Student: Which surface of the target, L-ectoine synthase, does this 93-residue minibinder cover?
The target sequence is: MYCCYDRKKTIAVPEPFKRYITPIFMKDNGEIQDSGFSIHLTEWEPGCKVDYHSHDGGLEAMYCLSGRGIAAVDGKIHEFRPDTVIIAAEHEKHQIINTGEEMLRVLCISMPPVTGKDLGKRAIEAINGQDIL
The starting binder is: SKEAKKRALEFARSVLILSEIHPDEGTEEEKEEFKKAIEYVDELMEGKRKLSEEEIEFIDKNVRKMLEIAGINFDNEKLDRIFEFIREHFLVR

The predicted pose of the binder on its target:
Amino acid sequence: MYCCYDRKKTIAVPEPFKRYITPIFMKDNGEIQDSGFSIHLTEWEPGCKVDYHSHDGGLEAMYCLSGRGIAAVDGKIHEFRPDTVIIAAEHEKHQIINTGEEMLRVLCISMPPVTGKDLGKRAIEAINGQDIL
Amino acid sequence: SKEAKKRALEFARSVLILSEIHPDEGTEEEKEEFKKAIEYVDELMEGKRKLSEEEIEFIDKNVRKMLEIAGINFDNEKLDRIFEFIREHFLVR
Repeated sequence: MYCCYDRKKTIAVPEPFKRYITPIFMKDNGEIQDSGFSIHLTEWEPGCKVDYHSHDGGLEAMYCLSGRGIAAVDGKIHEFRPDTVIIAAEHEKHQIINTGEEMLRVLCISMPPVTGKDLGKRAIEAINGQDIL
Repeated sequence: SKEAKKRALEFARSVLILSEIHPDEGTEEEKEEFKKAIEYVDELMEGKRKLSEEEIEFIDKNVRKMLEIAGINFDNEKLDRIFEFIREHFLVR
């Protein structure tokens, strides 16, 4: 199977900080059913920070492709630059902040895999709690 | 504001693109309508033209349909305000 980033499939999460989420290889891909992982790309505009923690017994790998920032993983601060990676285990809290002047692009691998449907649904539901106008 | 215009269009597009991210929901006719609606939103986002009342209504209808198909319980008052905002700023005269 061949997959690539496709900006046309990007979901925008405008508030409180602008970020973009693009599925690449999801659980519901229709070709490979038992991969054990899924892949999506996340992008943060300058100044954006995202707080999140892993739930449900999963791991998430976040590989920095380009840009620069800092990452707080379970209370420890790390430089987040190209070719660095964060592995977040279940219930670990982490935060990534784009401290640069360019888009921070992060390849995300989720284990167990998430569906594109669930990824998109969660993103849109997050917008519902905000005033985007 | 310029950012509010961008956010409104990005919201509409983000809902509609769910039809292509999850391949097996909706009839074939609905999938074609979602694709057409995305094209209309892209024309607005690219600044190519403003749209007619009928074209904006088509986006509105398909965004609401996609939310229903995806099982997303979105606030109808917010939807009404978002599309009123889109009509105010992107309707051709």

Tutor: It covers a stretch near the target's N-terminus, including Lys9, Ile11 and Ala12, a helix bearing Lys117, Ile124, Ile127 and Asn128, and the tail ending in Ile132 and Leu133. The binder meets these with its first helix, a loop around Phe74, and its fourth helix. None of these binders has been made or assayed, so structures and binding effects alike are predictions.

Student: What happens when the binder takes p.His22Gln, p.Ile72Lys and p.Phe74Ser?

Tutor: Computed binding goes down sharply from the start, which remains the running best. Originally, binder His22 rests against target Lys117, while binder Ile72 and Phe74 both cover target Ile124. Polar replacements plausibly spoil that hydrophobic cover, but the mutant has no reliable modelled position to inspect.

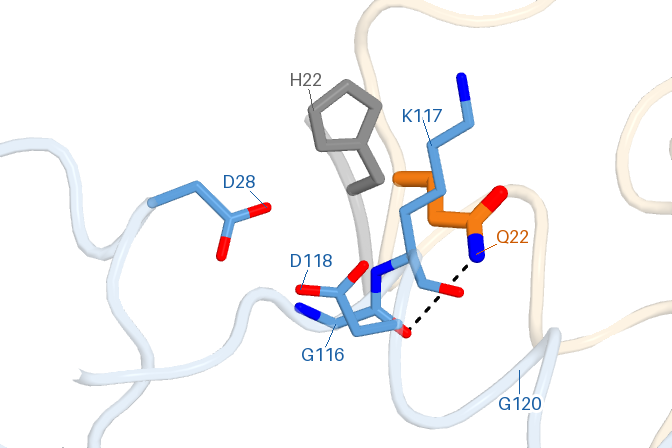
The mutation p.His22Gln is shown near target Lys117, with the old side chain gray, the new one orange and target residues blue. Dashes in these pictures mark polar contacts in a single prediction; only those that persist from model to model count as bonds in the text.

Student: What about p.Glu10Gln, p.Phe11Ala and p.His22Phe?

Tutor: This mutant is predicted to bind more tightly and becomes the running best. Binder Gln10 stays against target Ala12 but loses the hydrogen bond to target Tyr20. Binder Ala11 only grazes target Ile127 and Ile132, where phenylalanine packed. Binder Phe22 still meets target Lys117, perhaps suiting its hydrocarbon stem better. The contacts don't readily explain the gain.

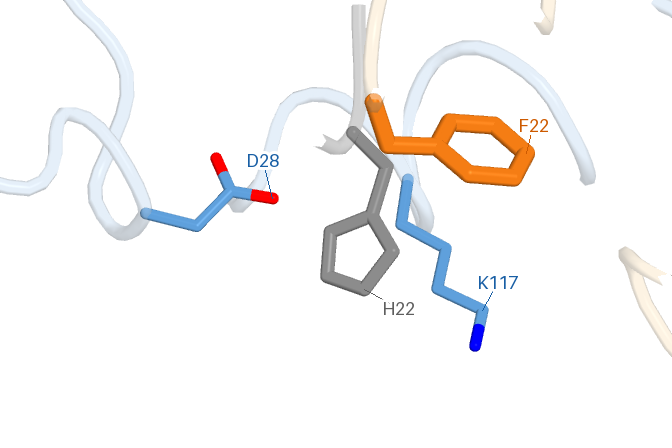
Here p.His22Phe appears beside target Asp28 and Lys117.

Student: And adding p.Glu20Asp, p.Glu25Leu and p.Gly26Val?

Tutor: Computed binding falls steeply. Binder Asp20 settles against target Lys9, and binder position 26 still makes no lasting contact. Leucine cannot keep binder Glu25's salt bridge to target Lys117, a likely cost.

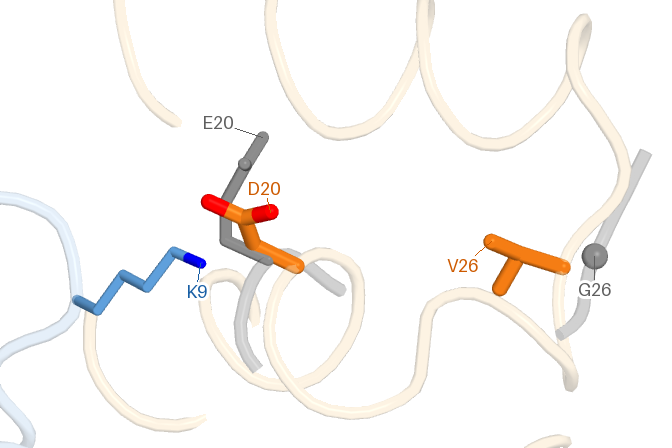
The mutations p.Glu20Asp and p.Gly26Val are drawn with target Lys9.

Student: How do p.Arg7Lys, p.Glu25Arg and p.Phe74His fare?

Tutor: The mutant is predicted to bind far more weakly, and its placement is uncertain. In the running best, binder Arg7 lies against target Pro14 and Ile132, hydrogen-bonding to the latter's backbone. Lysine may not reproduce that, arginine at 25 could repel target Lys117, and histidine at 74 offers the target's isoleucines a more polar ring.

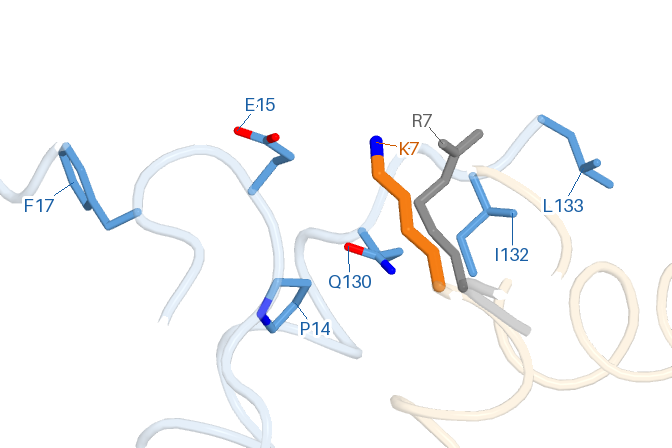
This view shows p.Arg7Lys with target Pro14, Glu15 and Ile132.

Student: What do p.Ile21Leu and p.Glu25Leu do?

Tutor: They send computed binding far down. Binder Leu21 keeps target Ile11 and Pro23 but leaves Gly116, and binder position 25 again loses its salt bridge. That recurring loss suggests the acid matters, though no mutant isolates it.

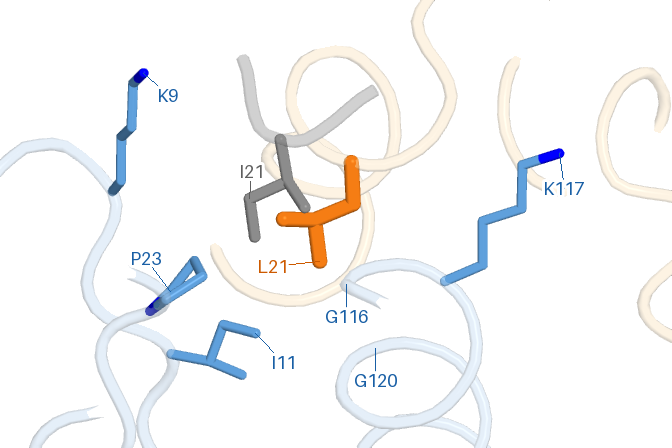
Target Ile11, Pro23 and Gly116 are shown around p.Ile21Leu.

Student: What follows from p.Ile72Phe, p.Phe74Leu and p.Phe85Leu?

Tutor: Much weaker predicted binding. Binder Phe72 extends to target Lys117 and Gly120, but binder Leu74 and Val15 both lose target Ile124, and binder Leu85 lets go of target Leu133. New contacts apparently fail to replace that hydrophobic packing.

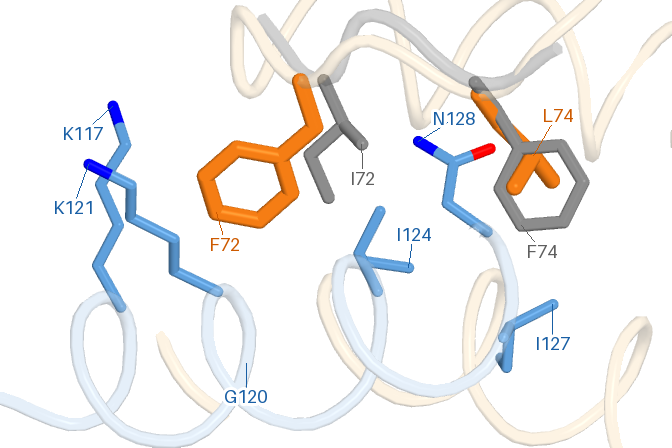
The mutations p.Ile72Phe and p.Phe74Leu appear with target Lys121, Ile124 and Ile127.

Student: How about p.Ser14Leu, p.Ile21Val and p.Phe85Tyr?

Tutor: Computed binding drops a long way. Binder Leu14 gains packing with target Ile11, Ala123, Ile124 and Ile127, but lacks the hydroxyl that bonded to target Ala12's backbone. Binder Gln10 and Ile17 lose their packing, so the extra bulk may displace the helix. Binder Val21 loses target Pro23, while binder Tyr85 retains target Leu133.

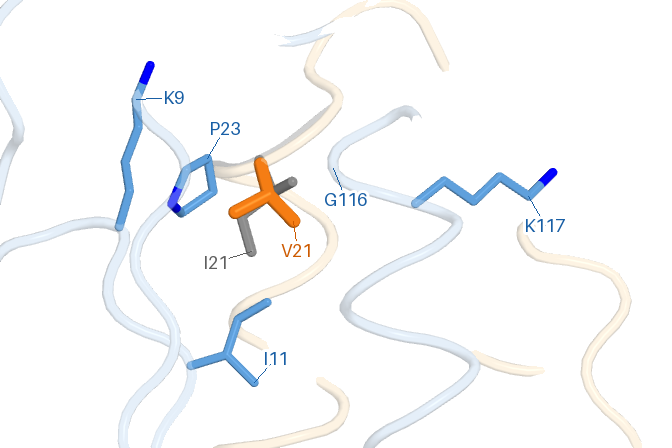
Here p.Ile21Val is drawn with target Ile11, Pro23 and Gly116.

Student: And p.Ala11Phe, p.Ser14Gly and p.Phe85Leu?

Tutor: This mutant is expected to bind much more weakly, with no dependable arrangement on the target. Binder Phe11 merely restores the starting residue. Glycine removes the hydroxyl that engaged target Ala12 and tends to loosen helices, while leucine at 85 may cover target Leu133 less well.

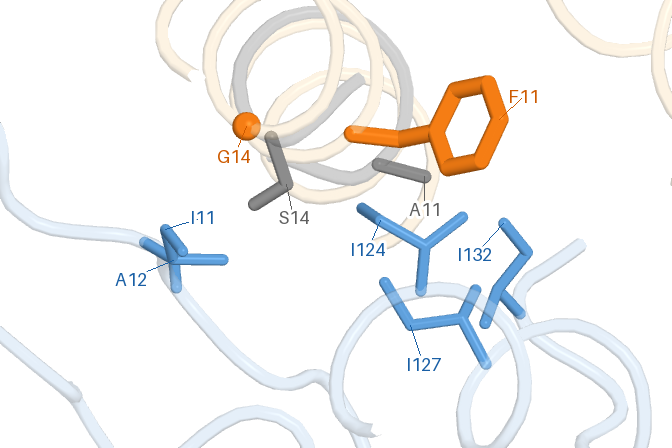
Target Ala12, Ile127 and Ile132 accompany p.Ser14Gly and p.Ala11Phe.

Student: What comes of p.Ser14Phe, p.Leu18Met and p.Phe85Met?

Tutor: A large fall in computed binding. Binder Phe14 touches a broad hydrophobic patch but gives up the bond to target Ala12, and binder Arg7 and Gln10 lose packing. Binder Met18 keeps target Gly120 and Ile124, whereas binder Met85 leaves target Leu133. Serine's small size and hydroxyl may both matter at 14, though other mutations accompany every replacement.

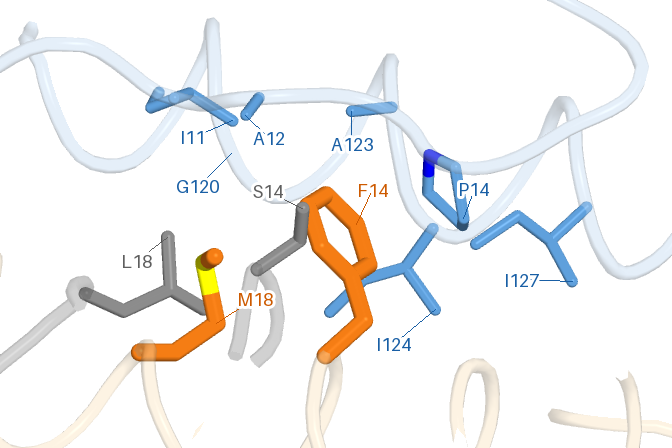
The mutations p.Ser14Phe and p.Leu18Met are shown with target Ile11, Ala12, Gly120 and Ile124.

Student: What about p.Glu20Asp, p.Ile21Leu and p.Gly26Leu?

Tutor: Computed binding goes up, and all three enter the running best. Binder Asp20 only brushes target Lys9, binder Leu21 keeps target Pro23 and Gly116 but not Ile11, and binder Leu26 has no stable contact. Binder Phe22 now also reaches target Lys121, though the source of the gain is unclear. Since Asp20 and Leu21 each appeared in a losing mutant with p.Glu25Leu, suspicion of that mutation grows.

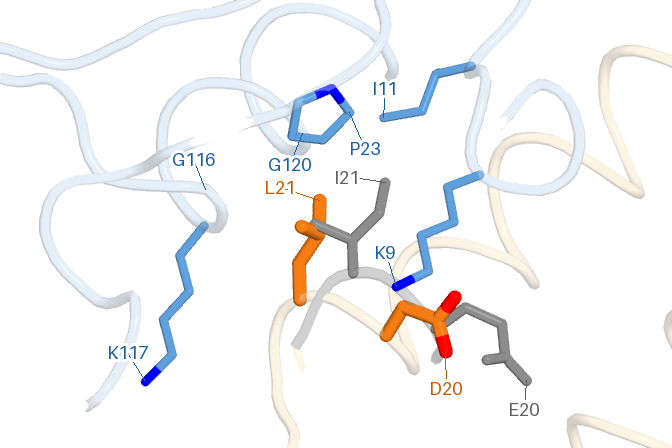
This view shows p.Ile21Leu and p.Glu20Asp with target Lys9, Pro23 and Gly116.

Student: How does the binder respond to p.Lys6Glu, p.Arg7Met and p.Glu25Arg?

Tutor: It is predicted to bind far more weakly. Binder Glu6 loses lysine's faint contact with target Tyr20 and Glu45. Binder Met7 lies against target Pro14, Glu15 and Ile132 without arginine's hydrogen bond, and binder Arg25 cannot form a salt bridge with target Lys117. Each change seems to worsen the local charge match.

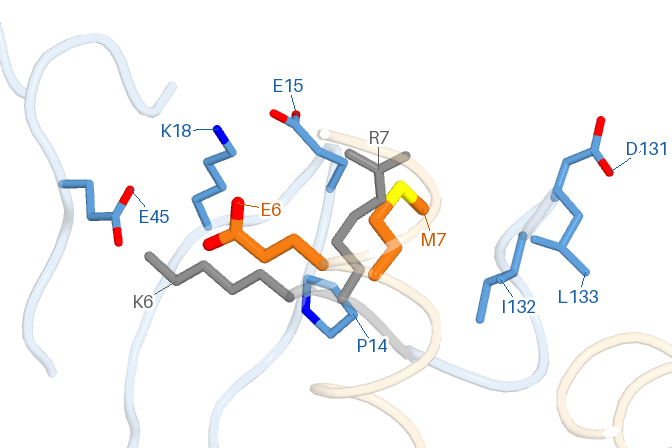
Here p.Arg7Met and p.Lys6Glu appear with target Glu15, Glu45 and Ile132.

Student: And to p.Ile72Leu, p.Lys78Arg and p.Arg81Tyr?

Tutor: Computed binding goes down heavily. Yet binder Leu72 keeps target Lys121 and Ile124 and adds Glu125, binder Arg78 still bonds to the backbone of target Asn128 and Gln130, and binder Tyr81 skims target Leu133 as arginine did. These contacts leave the loss unexplained.

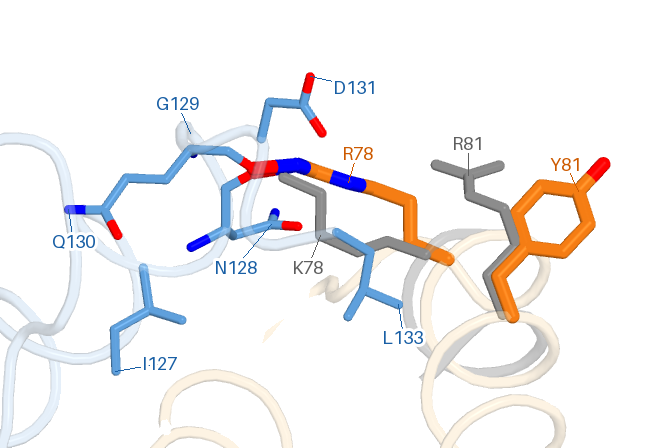
Target Asn128, Gln130 and Leu133 are drawn with p.Lys78Arg and p.Arg81Tyr.

Student: What do p.Ala4Leu, p.Leu18Pro and p.Phe74Val give?

Tutor: Far weaker predicted binding, without a trustworthy model of the complex. Binder Leu18 sat against target Gly120 and Ile124, and proline, lacking a backbone amide hydrogen, probably disrupts the binder's helix there. Valine at 74 may also be too short to span target Ile124, Ile127 and Asn128.

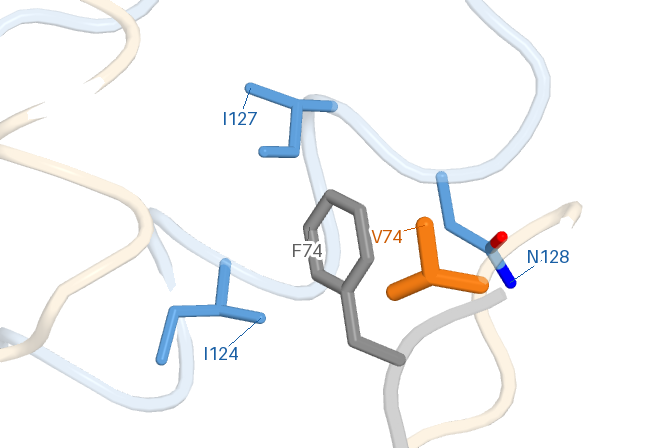
The mutation p.Phe74Val is shown beside target Ile124, Ile127 and Asn128.

Student: How about p.Ala4Tyr and p.Pro23Lys?

Tutor: This mutant is predicted to bind more tightly and takes over as the running best. Binder Tyr4 leans on target Leu133, which alanine scarcely reached. Binder Lys23 makes no persistent contact, but replacing proline may steady the helix, and nearby binder Asp20 gains a salt bridge to target Lys9. Either mutation could help, despite binder Glu3 now approaching the like-charged target Glu15.

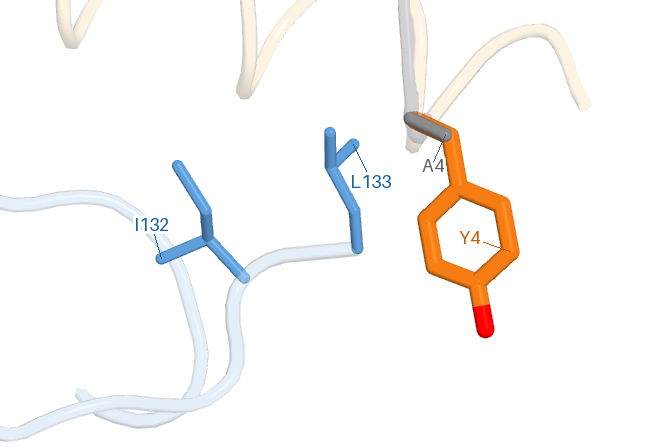
Here p.Ala4Tyr appears with target Ile132 and Leu133.

Student: What happens with p.Ser14Gly, p.Val15Ser and p.Lys78Tyr?

Tutor: Computed binding drops sharply. Binder Gly14 loses the bond to target Ala12, and binder Ser15 hardly reaches target Ile124. Binder Tyr78 trades bonds to the backbone of target Asn128 and Gln130 for packing against Ile132. A positive side chain probably suits the exposed carbonyls at that helix end better.

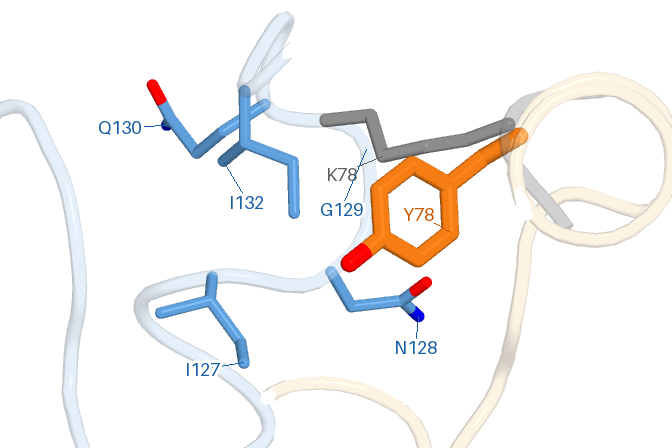
This view shows p.Lys78Tyr with target Asn128, Gln130 and Ile132.

Student: And with p.Tyr4Val and p.Phe74Ile?

Tutor: The mutant is predicted to bind more weakly. Binder Val4 still meets target Leu133, but binder Ile74 holds only target Ile127, losing Ile124 and Asn128. Phenylalanine's broad nonpolar ring again looks the better fit.

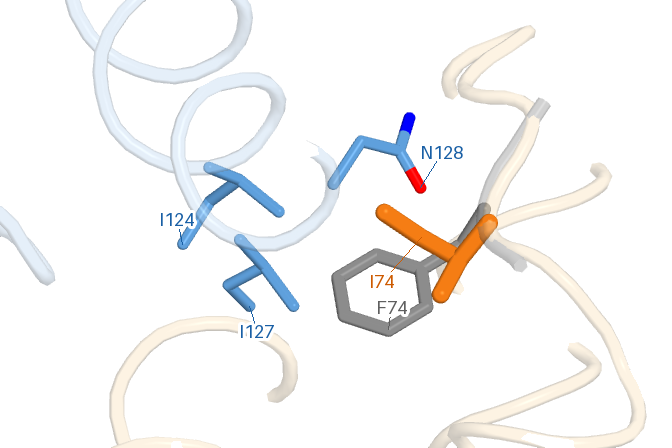
Target Ile124, Ile127 and Asn128 are shown around p.Phe74Ile.

Student: What about p.Ala70Gln and p.Asp75Asn?

Tutor: Computed binding goes down, so neither is kept. Binder Gln70 still only grazes target Lys121, and binder Asn75 keeps its backbone hydrogen bond to target Asn128, so local contacts explain little. Elsewhere, binder Arg7 loses a salt bridge to target Glu15 and binder Lys23 nears target Lys9, which may contribute.

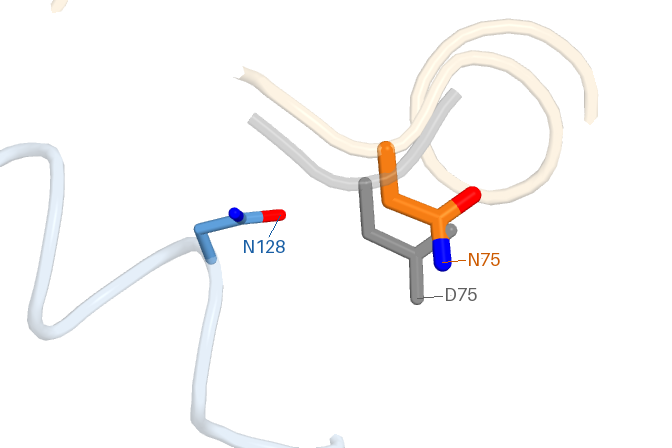
The mutation p.Asp75Asn is drawn beside target Asn128.

Student: Which design is best overall?

Tutor: The one carrying p.Ala4Tyr, p.Glu10Gln, p.Phe11Ala, p.Glu20Asp, p.Ile21Leu, p.His22Phe, p.Pro23Lys and p.Gly26Leu. It is predicted to bind far more tightly than the start, with a confidently modelled interface.
Its sequence is: SKEYKKRALQAARSVLILSDLFKDELTEEEKEEFKKAIEYVDELMEGKRKLSEEEIEFIDKNVRKMLEIAGINFDNEKLDRIFEFIREHFLVR

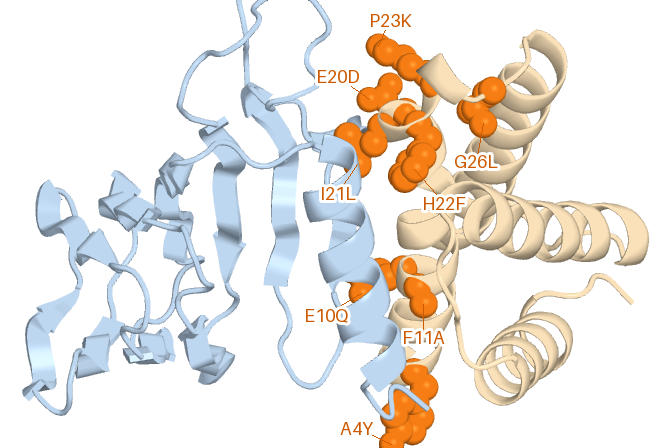
The whole final complex shows the target in pale blue, the binder in pale orange and side chains that differ from the start as orange spheres.

Student: So what does this target want from a binder?

Tutor: The predictions favor hydrophobic cover for its helix and tail: binder Val15, Leu18, Ile72 and Phe74 around target Ile124, binder Phe22 along target Lys117 and Lys121, and the rings of binder Tyr4 and Phe85 against target Leu133.

They also favor hydrogen-bond donors for the target's backbone, with binder Ser14 at target Ala12, binder Arg7 at target Ile132, and binder Lys78 at target Asn128 and Gln130. Acids suit the target's lysines, binder Glu25 pairing with target Lys117 and binder Asp20 with target Lys9.

Because the mutations come in groups, each single preference is an inference. With that caution, the predictions argue against removing or reversing the charge at binder position 25, putting bulk or glycine at 14, placing proline within the first helix, or swapping Phe74 for something smaller or more polar.